The target was beta-hydroxyacyl-ACP dehydratase from Bacteroidales.

Target sequence: MRLSCITRNGKSGIYTHQCKNQMTLKNNLYSIISLNRDNNSASVELLPDSLIYKAHFPERPITPGVCIIQIVTEILGELKGINLSLIEVTNVKFLEVLSPSETKTVSINFDKIIEEDNSIKVRGTVADEAKIYTKFSLIYK

Starting minibinder sequence: EDFFEITEEEYRKLEYAYRRYERYLRRLARRIKNKKEKELLLFFIRLNKKFFERFVDFFFEDYRPYYENFLKYLQ

Predicted starting complex, target first:
């Protein structure tokens, strides 16, 4: 039995960074080109052959909004070296369609990270040199 | 930007679109033989469910056009 990040036993689940066998979008929908912990940013490459893009949608692949937020979550976890649970979407604006057929690489930029007792609040963008695709404000624990 | 209040009718339309999309994804997952690809699609289904159930304002404001366009794609 692999160590599990799943809350199946009636108690809060035990999440460890070592739950490497759990499904993530990393290397299945995107890959990390670079992480910059000094600037709280990352550069990622979208993977157009992903089954998610074939499902969403066959004639025109579009990065689903839920996946954009999951990418942001995974990148924040990488930058901070911790497991995160999204507890609130304060605001999200999907300003431009992010399609792997038009855009290969985007940055995930955290322009504000506030760490409090039991929460982390972030604000940031998903962007390239030409466009801002998404603006987000999220709260994790 | 604009604050958005959901009527019961608007919520039901969104829920209908979401349920149709979930069913579509589950039908696709049943046809997938590759274990890793199937797990990825199931994970994607769970993400959609999590957001619909827990972040309805976010889902309604930013996702309704995607699911409505999806319904047109299926019809």
């Amino acid at each position: 039995m692999r160590l599990s990040c799943i809350t199946r036993n009636g108690k809060s689940g035990i999440y460890t960074h070592q739950c490497k066998n759990q499904m993530t979008l990393k290397n299945n929908l995107y890959s990390i080109i670079s992480l910059n912990r000094d600037n709280n940013s990352a550069s990622v490459e979208l993977l157009p052959d992903s089954l998610i893009y074939k499902a969403h949608f066959p004639e025109r692949p579009i990065t689903p909004g839920v996946c954009i937020i999951q990418i942001v979550t995974e990148i924040l976890g990488e930058l901070k070296g911790i497991n995160l649970s999204l507890i609130e979407v304060t605001n999200v604006k999907f300003l431009e369609v992010l399609s792997p057929s038009e855009t290969k690489t985007v940055s995930i930029n955290f322009d504000k990270i506030i760490e409090e007792d039991n929460s982390i609040k972030v604000r940031g963008t998903v962007a390239d040199e030409a466009k801002i695709y998404t603006k987000f404000s999220l709260i994790y624990k | 930007e604009d604050f958005f209040e959901i009527t019961e009718e608007e919520y039901r339309k969104l829920e209908y679109a979401y349920r149709r999309y979930e069913r579509y994804l589950r039908r696709l997952a049943r046809r997938i033989k590759n274990k890793k690809e199937k797990e990825l699609l199931l994970f994607f289904i769970r993400l959609n469910k999590k957001f619909f159930e827990r972040f309805v304002d976010f889902f309604f404001e930013d996702y309704r056009p995607y699911y409505e366009n999806f319904l047109k794609y299926l019809q």

All structures and outcomes here came from computational prediction, and none was measured in an assay.

The variant with Leu25→Asn and Phe70→Glu was predicted to bind about as well as the starting design. In the binder's first helix, Leu25 had only grazed target Ala55, whereas Asn25 hydrogen-bonded to target His56. In the third helix, Phe70 had rested against target Phe57, while Glu70 met target Pro64 and hydrogen-bonded to the backbone of Gly65. Binder Tyr21 lost its hydrogen bond to His56 and its contact with Phe57, so gains and losses may have cancelled. The starting design remained the current lead.

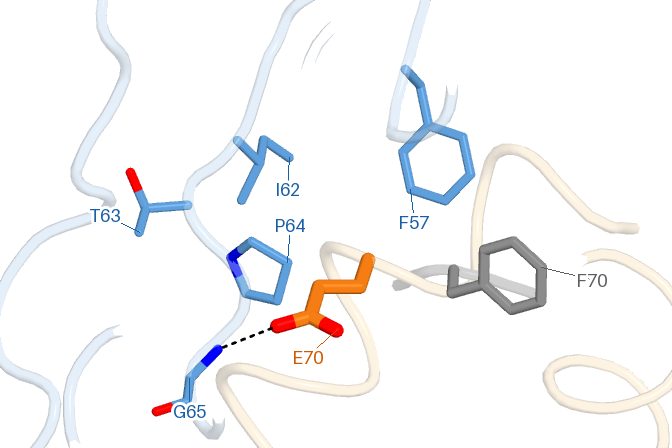
Phe70→Glu near target Phe57, Pro64 and Gly65, with the old binder laid onto the new pose, the old side chain in gray, the new one in orange and target residues in blue. Here and below, any dashes link polar atoms that lie close in one sampled model; the discussion ignores those that don't recur across predictions.

Introduced alone, Leu25→Phe left the predicted affinity about the same. The larger ring lay against target Ala55 and His56, where leucine had only brushed Ala55. There was apparently room for an aromatic side chain but little reward for it, and the swap was not kept.

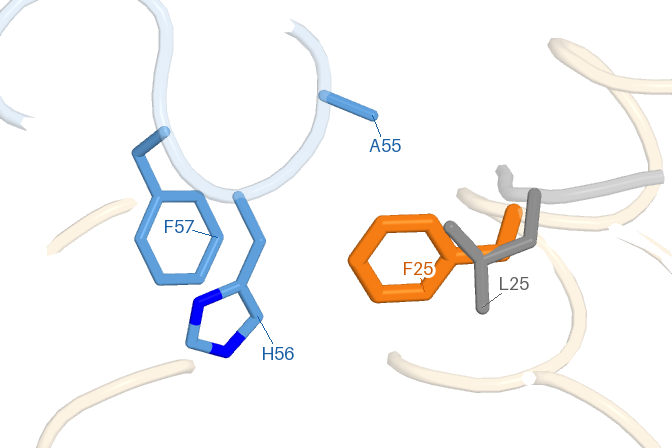
Leu25→Phe beside target Ala55, His56 and Phe57.

With Leu47→Asn and Arg54→Trp, the modelled complex was less stable. Leu47, in the second helix, had leaned on target Gln70, but Asn47 only skimmed target Tyr15, His17 and Val66. Arg54 had hardly reached target Leu86, while Trp54 settled against target Ile14 and Tyr15. The binder shifted, and its Tyr24 and Leu28 lost contact with target Ala55. Either the loss of a nonpolar side chain or the pull of a bulky ring toward another patch could have been responsible. Both swaps were dropped.

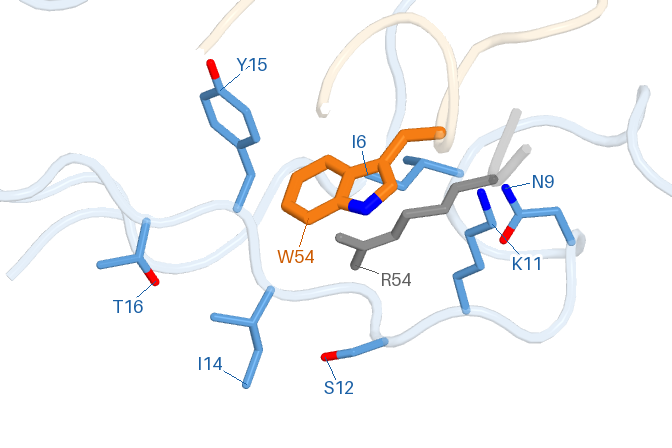
Arg54→Trp near target Ile14, Tyr15 and Thr16.

The Asp62→Val variant was predicted to bind about as well as the current lead. Asp62, in the third helix, had sat against target Phe94, and valine kept that contact while adding target Gly65. Binder Lys72 gained a salt bridge to target Glu59, but binder Tyr24 lost its hydrogen bond to the Ala55 backbone. The acidic group seemed dispensable here, though removing it brought no clear benefit, and the lead stood.

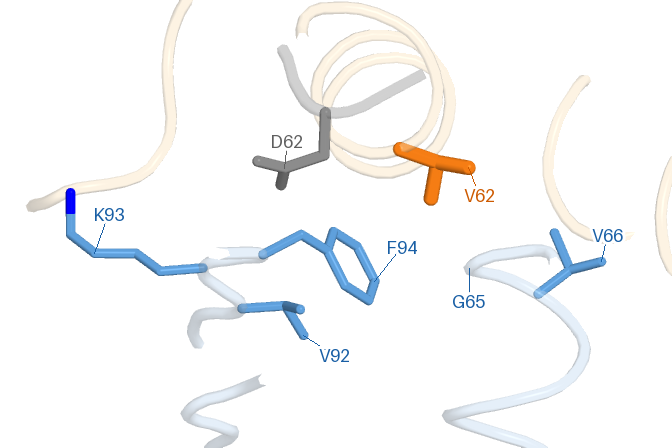
Asp62→Val near target Gly65, Val92 and Phe94.

Phe44→Leu also conserved the predicted affinity. From the second helix, Phe44 had spanned target Ile52, Pro64, Val66 and Cys67, whereas the smaller leucine reached only Ile52 and Pro64. Binder Leu47 picked up Val66, which may have made up for the missing ring on this nonpolar patch. The swap was not carried forward.

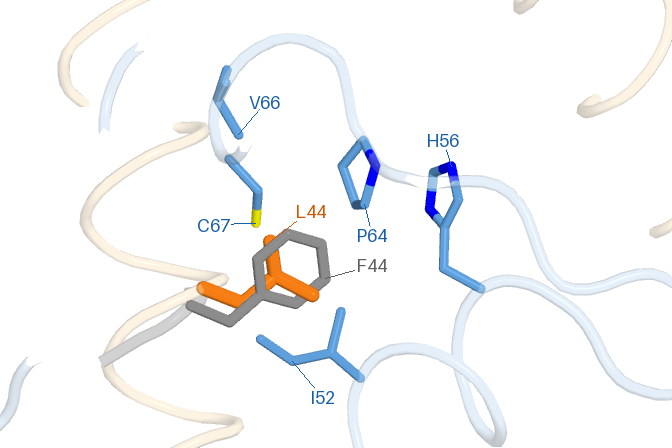
Phe44→Leu among target Ile52, Pro64, Val66 and Cys67.

When the binder acquired Phe55→Lys, the computed complex was about as stable as before. Phe55, in the loop between the second and third helices, had covered target strand residues Leu86, Glu88 and Val89. Lysine found no lasting partner. Binder Val56 moved onto Val89, however, and binder Phe58 onto target Gly65 and Val66, suggesting that nonpolar neighbours could compensate. The current lead was unchanged.

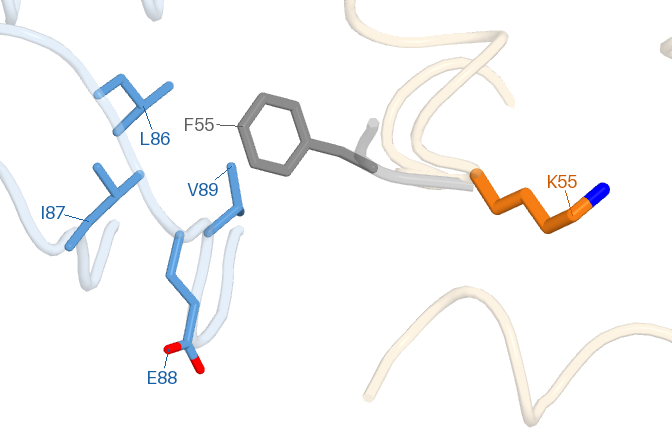
Phe55→Lys beside target Leu86, Ile87, Glu88 and Val89.

The Leu25→Gly variant was predicted to bind far worse. Glycine lost only a glancing contact with target Ala55, yet the pose shifted, binder Tyr21 let go of target His56, and binder Tyr24 lost its hydrogen bond to the Ala55 backbone. Since asparagine and phenylalanine had been tolerated, the cause was probably structural. Glycine has no side chain and favors helices poorly, so it may have loosened the helix presenting both tyrosines. It was discarded.

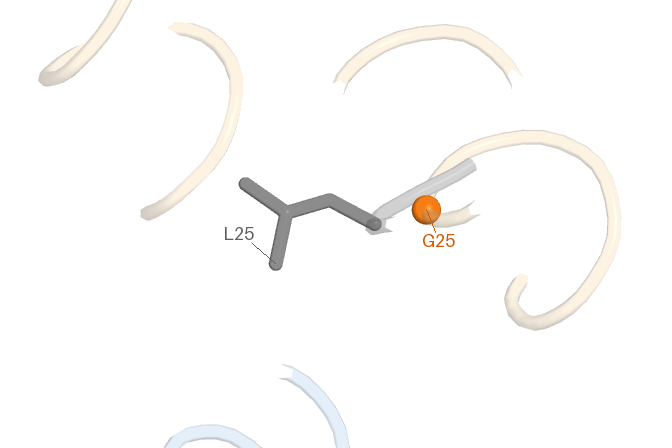
Leu25→Gly with the old binder laid onto the new pose and no target residue close enough to be drawn.

Together, Ile32→Val and Phe43→Leu gave a predicted affinity much like that of the current lead. Val32, in the loop after the first helix, still touched target Leu51. Leu43, in the second helix, kept the ring's contacts with target Met23, Thr24 and Leu25 but fell short of Gln70. Nearby, binder Glu39 gained contact with Met23 and binder Leu47 with target Val66. Smaller nonpolar side chains seemed adequate at both sites, but neither was adopted.

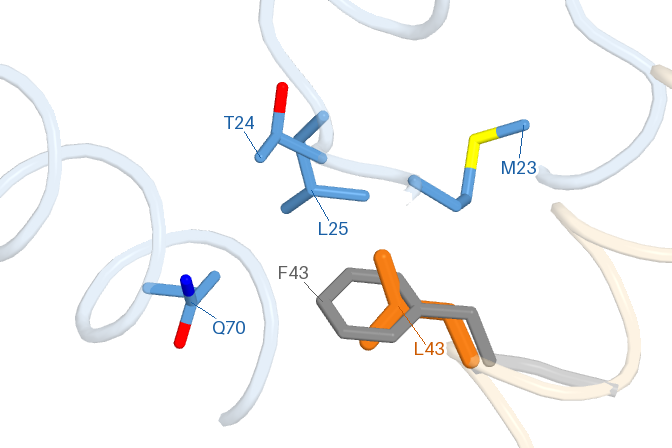
Phe43→Leu near target Met23, Thr24, Leu25 and Gln70.

With Leu41→Ala, the predicted stability of the complex was about unchanged. Leu41, in the second helix, had pressed against target Leu51, which alanine scarcely reached. Binder Phe44 also lost target Val66, and binder Tyr21 lost target Phe57. Leucine's contribution seemed modest, perhaps because binder Ile32 also covered Leu51. The lead stayed as it was.

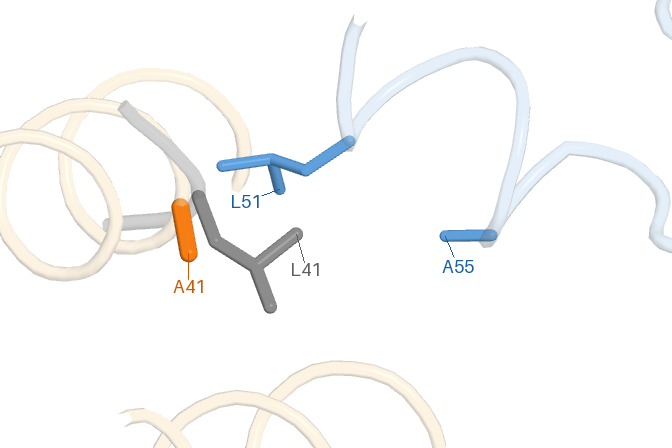
Leu41→Ala near target Leu51 and Ala55.

The Leu25→Ile variant was expected to bind about as well as the current lead. Like leucine, isoleucine only grazed target Ala55, although binder Tyr21 slipped off target Phe57. This fitted a position that accepted quite different side chains so long as it had one. The swap was not kept.

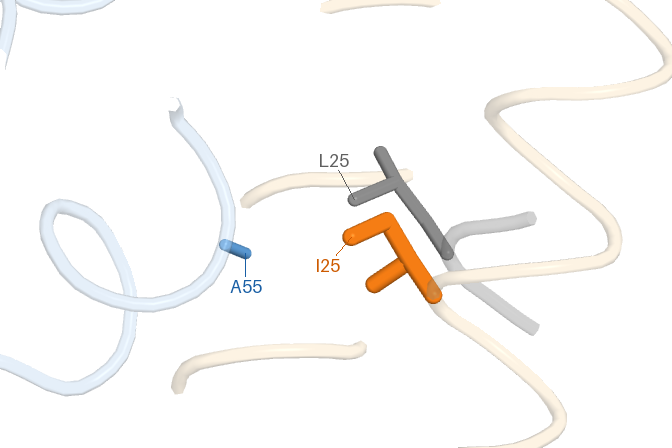
Leu25→Ile beside target Ala55.

Introducing Glu39→Pro conserved the computed affinity. Both residues made only marginal contact with target Met23. Proline usually disrupts a helix, but this position lay near the start of the second helix, where its missing backbone NH may have mattered less. The starting design was still the current lead.

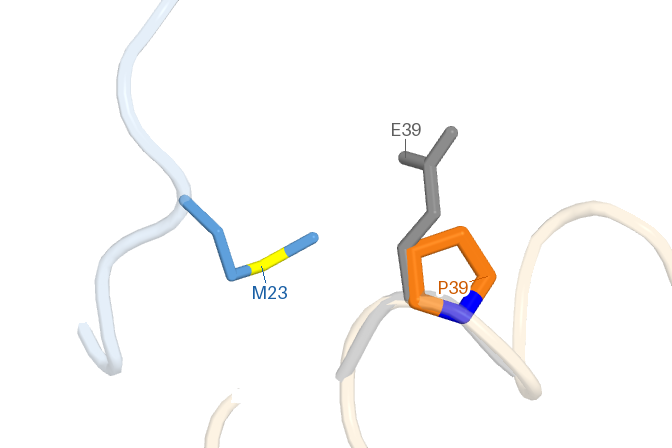
Glu39→Pro beside target Met23.

Once the binder acquired Phe70→Tyr, the predicted complex was more stable. Tyrosine preserved the ring contact with target Phe57 and added both packing and a hydrogen bond with target His56. Binder Tyr21 traded its own bond to His56 for one to the backbone of target Ala55, from which binder Tyr24 and Leu28 withdrew. Binder Asp62 gained a hydrogen bond to the target Gly65 backbone, and binder Phe44 reached His56. A hydroxyl-bearing ring plausibly suited adjacent histidine and phenylalanine side chains, offering a polar partner without giving up aromatic packing. This variant became the current lead.

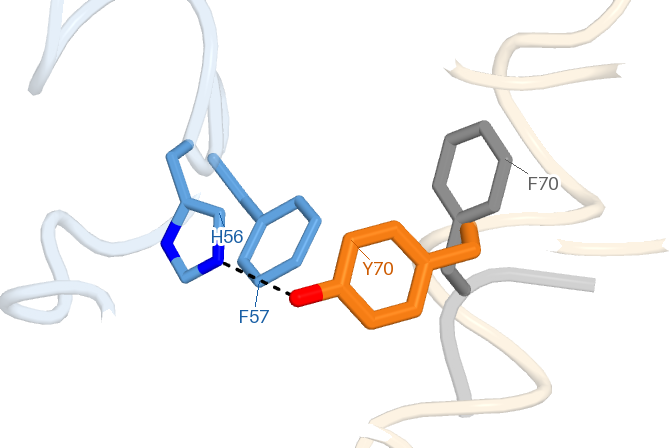
Phe70→Tyr beside target His56 and Phe57.

The variant adding Phe43→Tyr and Phe44→Leu was predicted to bind worse than the current lead. Tyr43 retained target Met23, Thr24 and Leu25 and formed a hydrogen bond with Gln70. Leu44 held only target Ile52, giving up His56, Pro64, Val66 and Cys67. Binder Tyr70 also lost its bond to His56, which reverted to binder Tyr21. Phe44→Leu had been neutral in the starting design, so the cost could have come from Tyr43, from the pairing, or from a greater need for the ring at 44 once Tyr70 was present. Neither swap was retained.

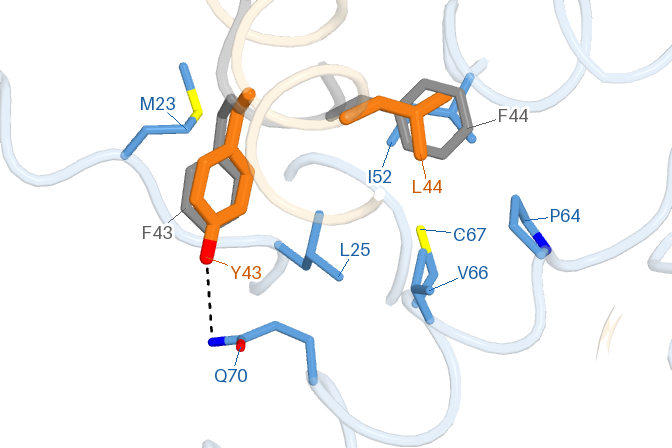
Phe43→Tyr and Phe44→Leu near target Met23, Leu25, Ile52, Pro64 and Gln70.

Phe51→Ile combined with Tyr73→Ser lowered the predicted affinity. Phe51, in the second helix, had bridged target Val66, Ile69 and Leu86, but isoleucine reached only Val66. Tyr73, in the third helix, had lain against target Phe57 and Pro58 and hydrogen-bonded to Glu59, whereas serine made no persistent contact. Both swaps removed a ring from a largely nonpolar surface, and their separate costs could not be told apart. Both were dropped.

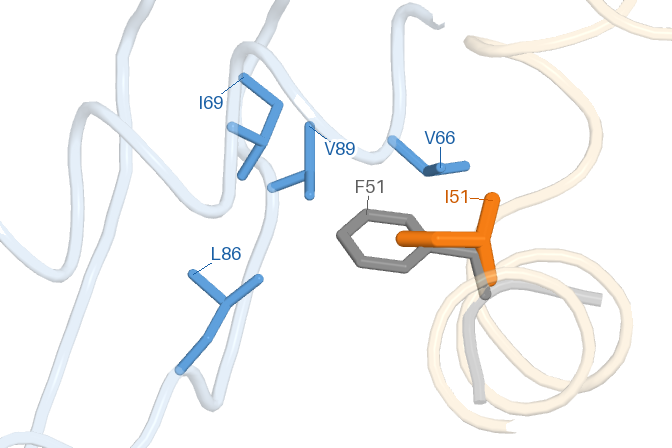
Phe51→Ile near target Val66, Ile69, Leu86 and Val89.

With Phe44→Tyr and Pro65→Arg, the modelled complex became more stable. Tyr44 stayed against target Ile52, Pro64 and Cys67 but no longer engaged His56 or Val66, so its contacts offered no obvious explanation. Pro65 had made no regular target contact, while Arg65 lay against target Phe94, as binder Glu61 now did too. Arginine can stack favorably on an aromatic ring, and removing proline may have steadied the third helix, but neither swap was tested alone. Both joined Tyr70 in the current lead.

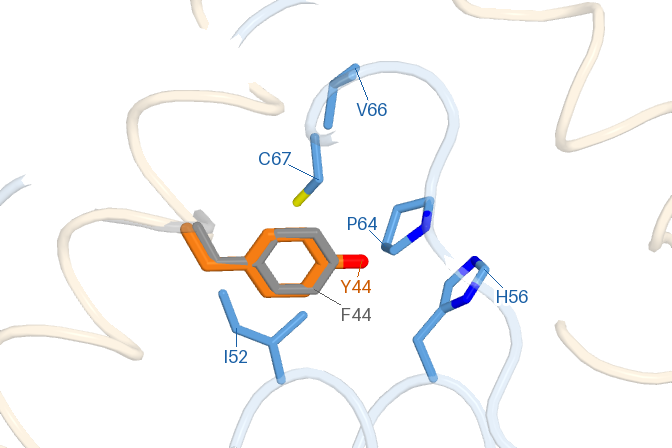
Phe44→Tyr among target Ile52, His56, Pro64, Val66 and Cys67.

The variant with Phe55→Met and Phe58→Ile was predicted to bind worse. Met55 kept target Leu86, Glu88 and Val89, losing Ile87. Phe58, in the third helix, had nestled among target Gly65, Val66, Ile69, Val89, Val92 and Phe94, of which isoleucine retained only Val89 and Phe94. Because even lysine had been tolerated at 55 earlier, underfilling the nonpolar site around 58 seemed the likelier cause, though this was not isolated. The current lead stood.

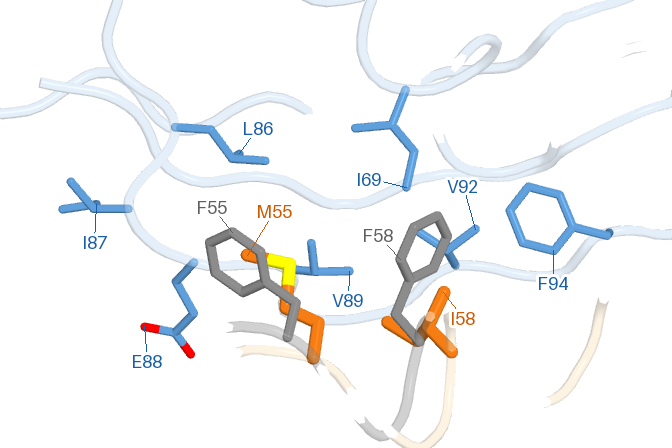
Phe58→Ile and Phe55→Met near target Ile69, Leu86, Val89, Val92 and Phe94.

Introduced together, Arg46→Glu and Asn69→Glu left the expected affinity about the same. Position 46, in the second helix, had no consistent target contact with either charge. In the third helix, Glu69 kept asparagine's contact with target Phe57 and formed a salt bridge with target Arg60, but binder Lys72 lost its bridge to target Glu59. One ion pair may simply have replaced another, and the swaps were not kept.

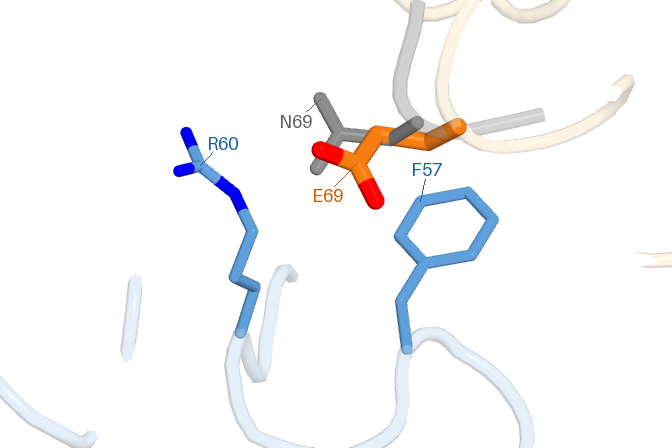
Asn69→Glu beside target Phe57 and Arg60.

The best design overall carried Phe44→Tyr, Pro65→Arg and Phe70→Tyr. It was predicted to bind far better than the starting design, with a confidently modelled interface.

Final sequence: EDFFEITEEEYRKLEYAYRRYERYLRRLARRIKNKKEKELLLFYIRLNKKFFERFVDFFFEDYRRYYENYLKYLQ

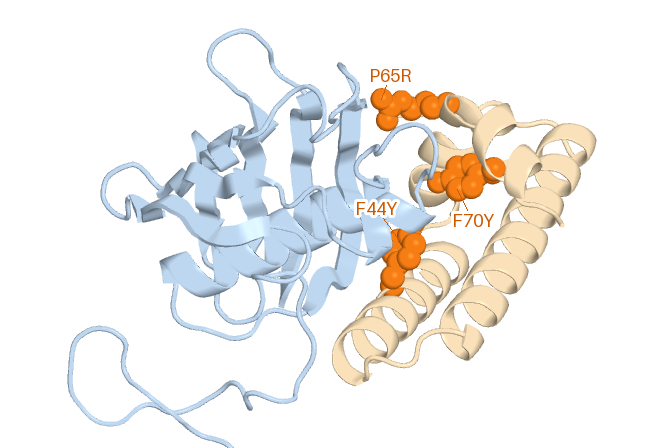
The whole final complex, with the target in pale blue, the binder in pale orange and side chains differing from the start as orange spheres.

Overall, the predictions favored broad, largely aromatic coverage of this target by the binder's second and third helices. Binder Phe51 and Phe58 covered the nonpolar surface formed by target Val66, Ile69, Leu86, Val89, Val92 and Phe94. Binder Leu40, Phe43 and Leu47 extended the interface across target Met23, Leu25, Ile52 and Gln70. The clearest single preference was for tyrosine at binder position 70, whose ring met target Phe57 and which hydrogen-bonded to His56, with binder Tyr73 alongside on Phe57 and Pro58. Tyrosine at 44, over target Ile52 and Pro64, and arginine at 65, against target Phe94, were favored as a pair.

The predictions argued most strongly against glycine at binder position 25. They also disfavored shrinking the rings at 51 and 73 together, replacing those at 55 and 58 with methionine and isoleucine, pairing Asn47 with Trp54, and pairing Tyr43 with Leu44. Binder positions 32, 39, 41, 46, 62 and 69 tolerated the swaps tried, as did 55 when changed alone. New salt bridges brought no clear predicted gain, and the models favored keeping the large rings in place while adding polar groups that cost little of their packing.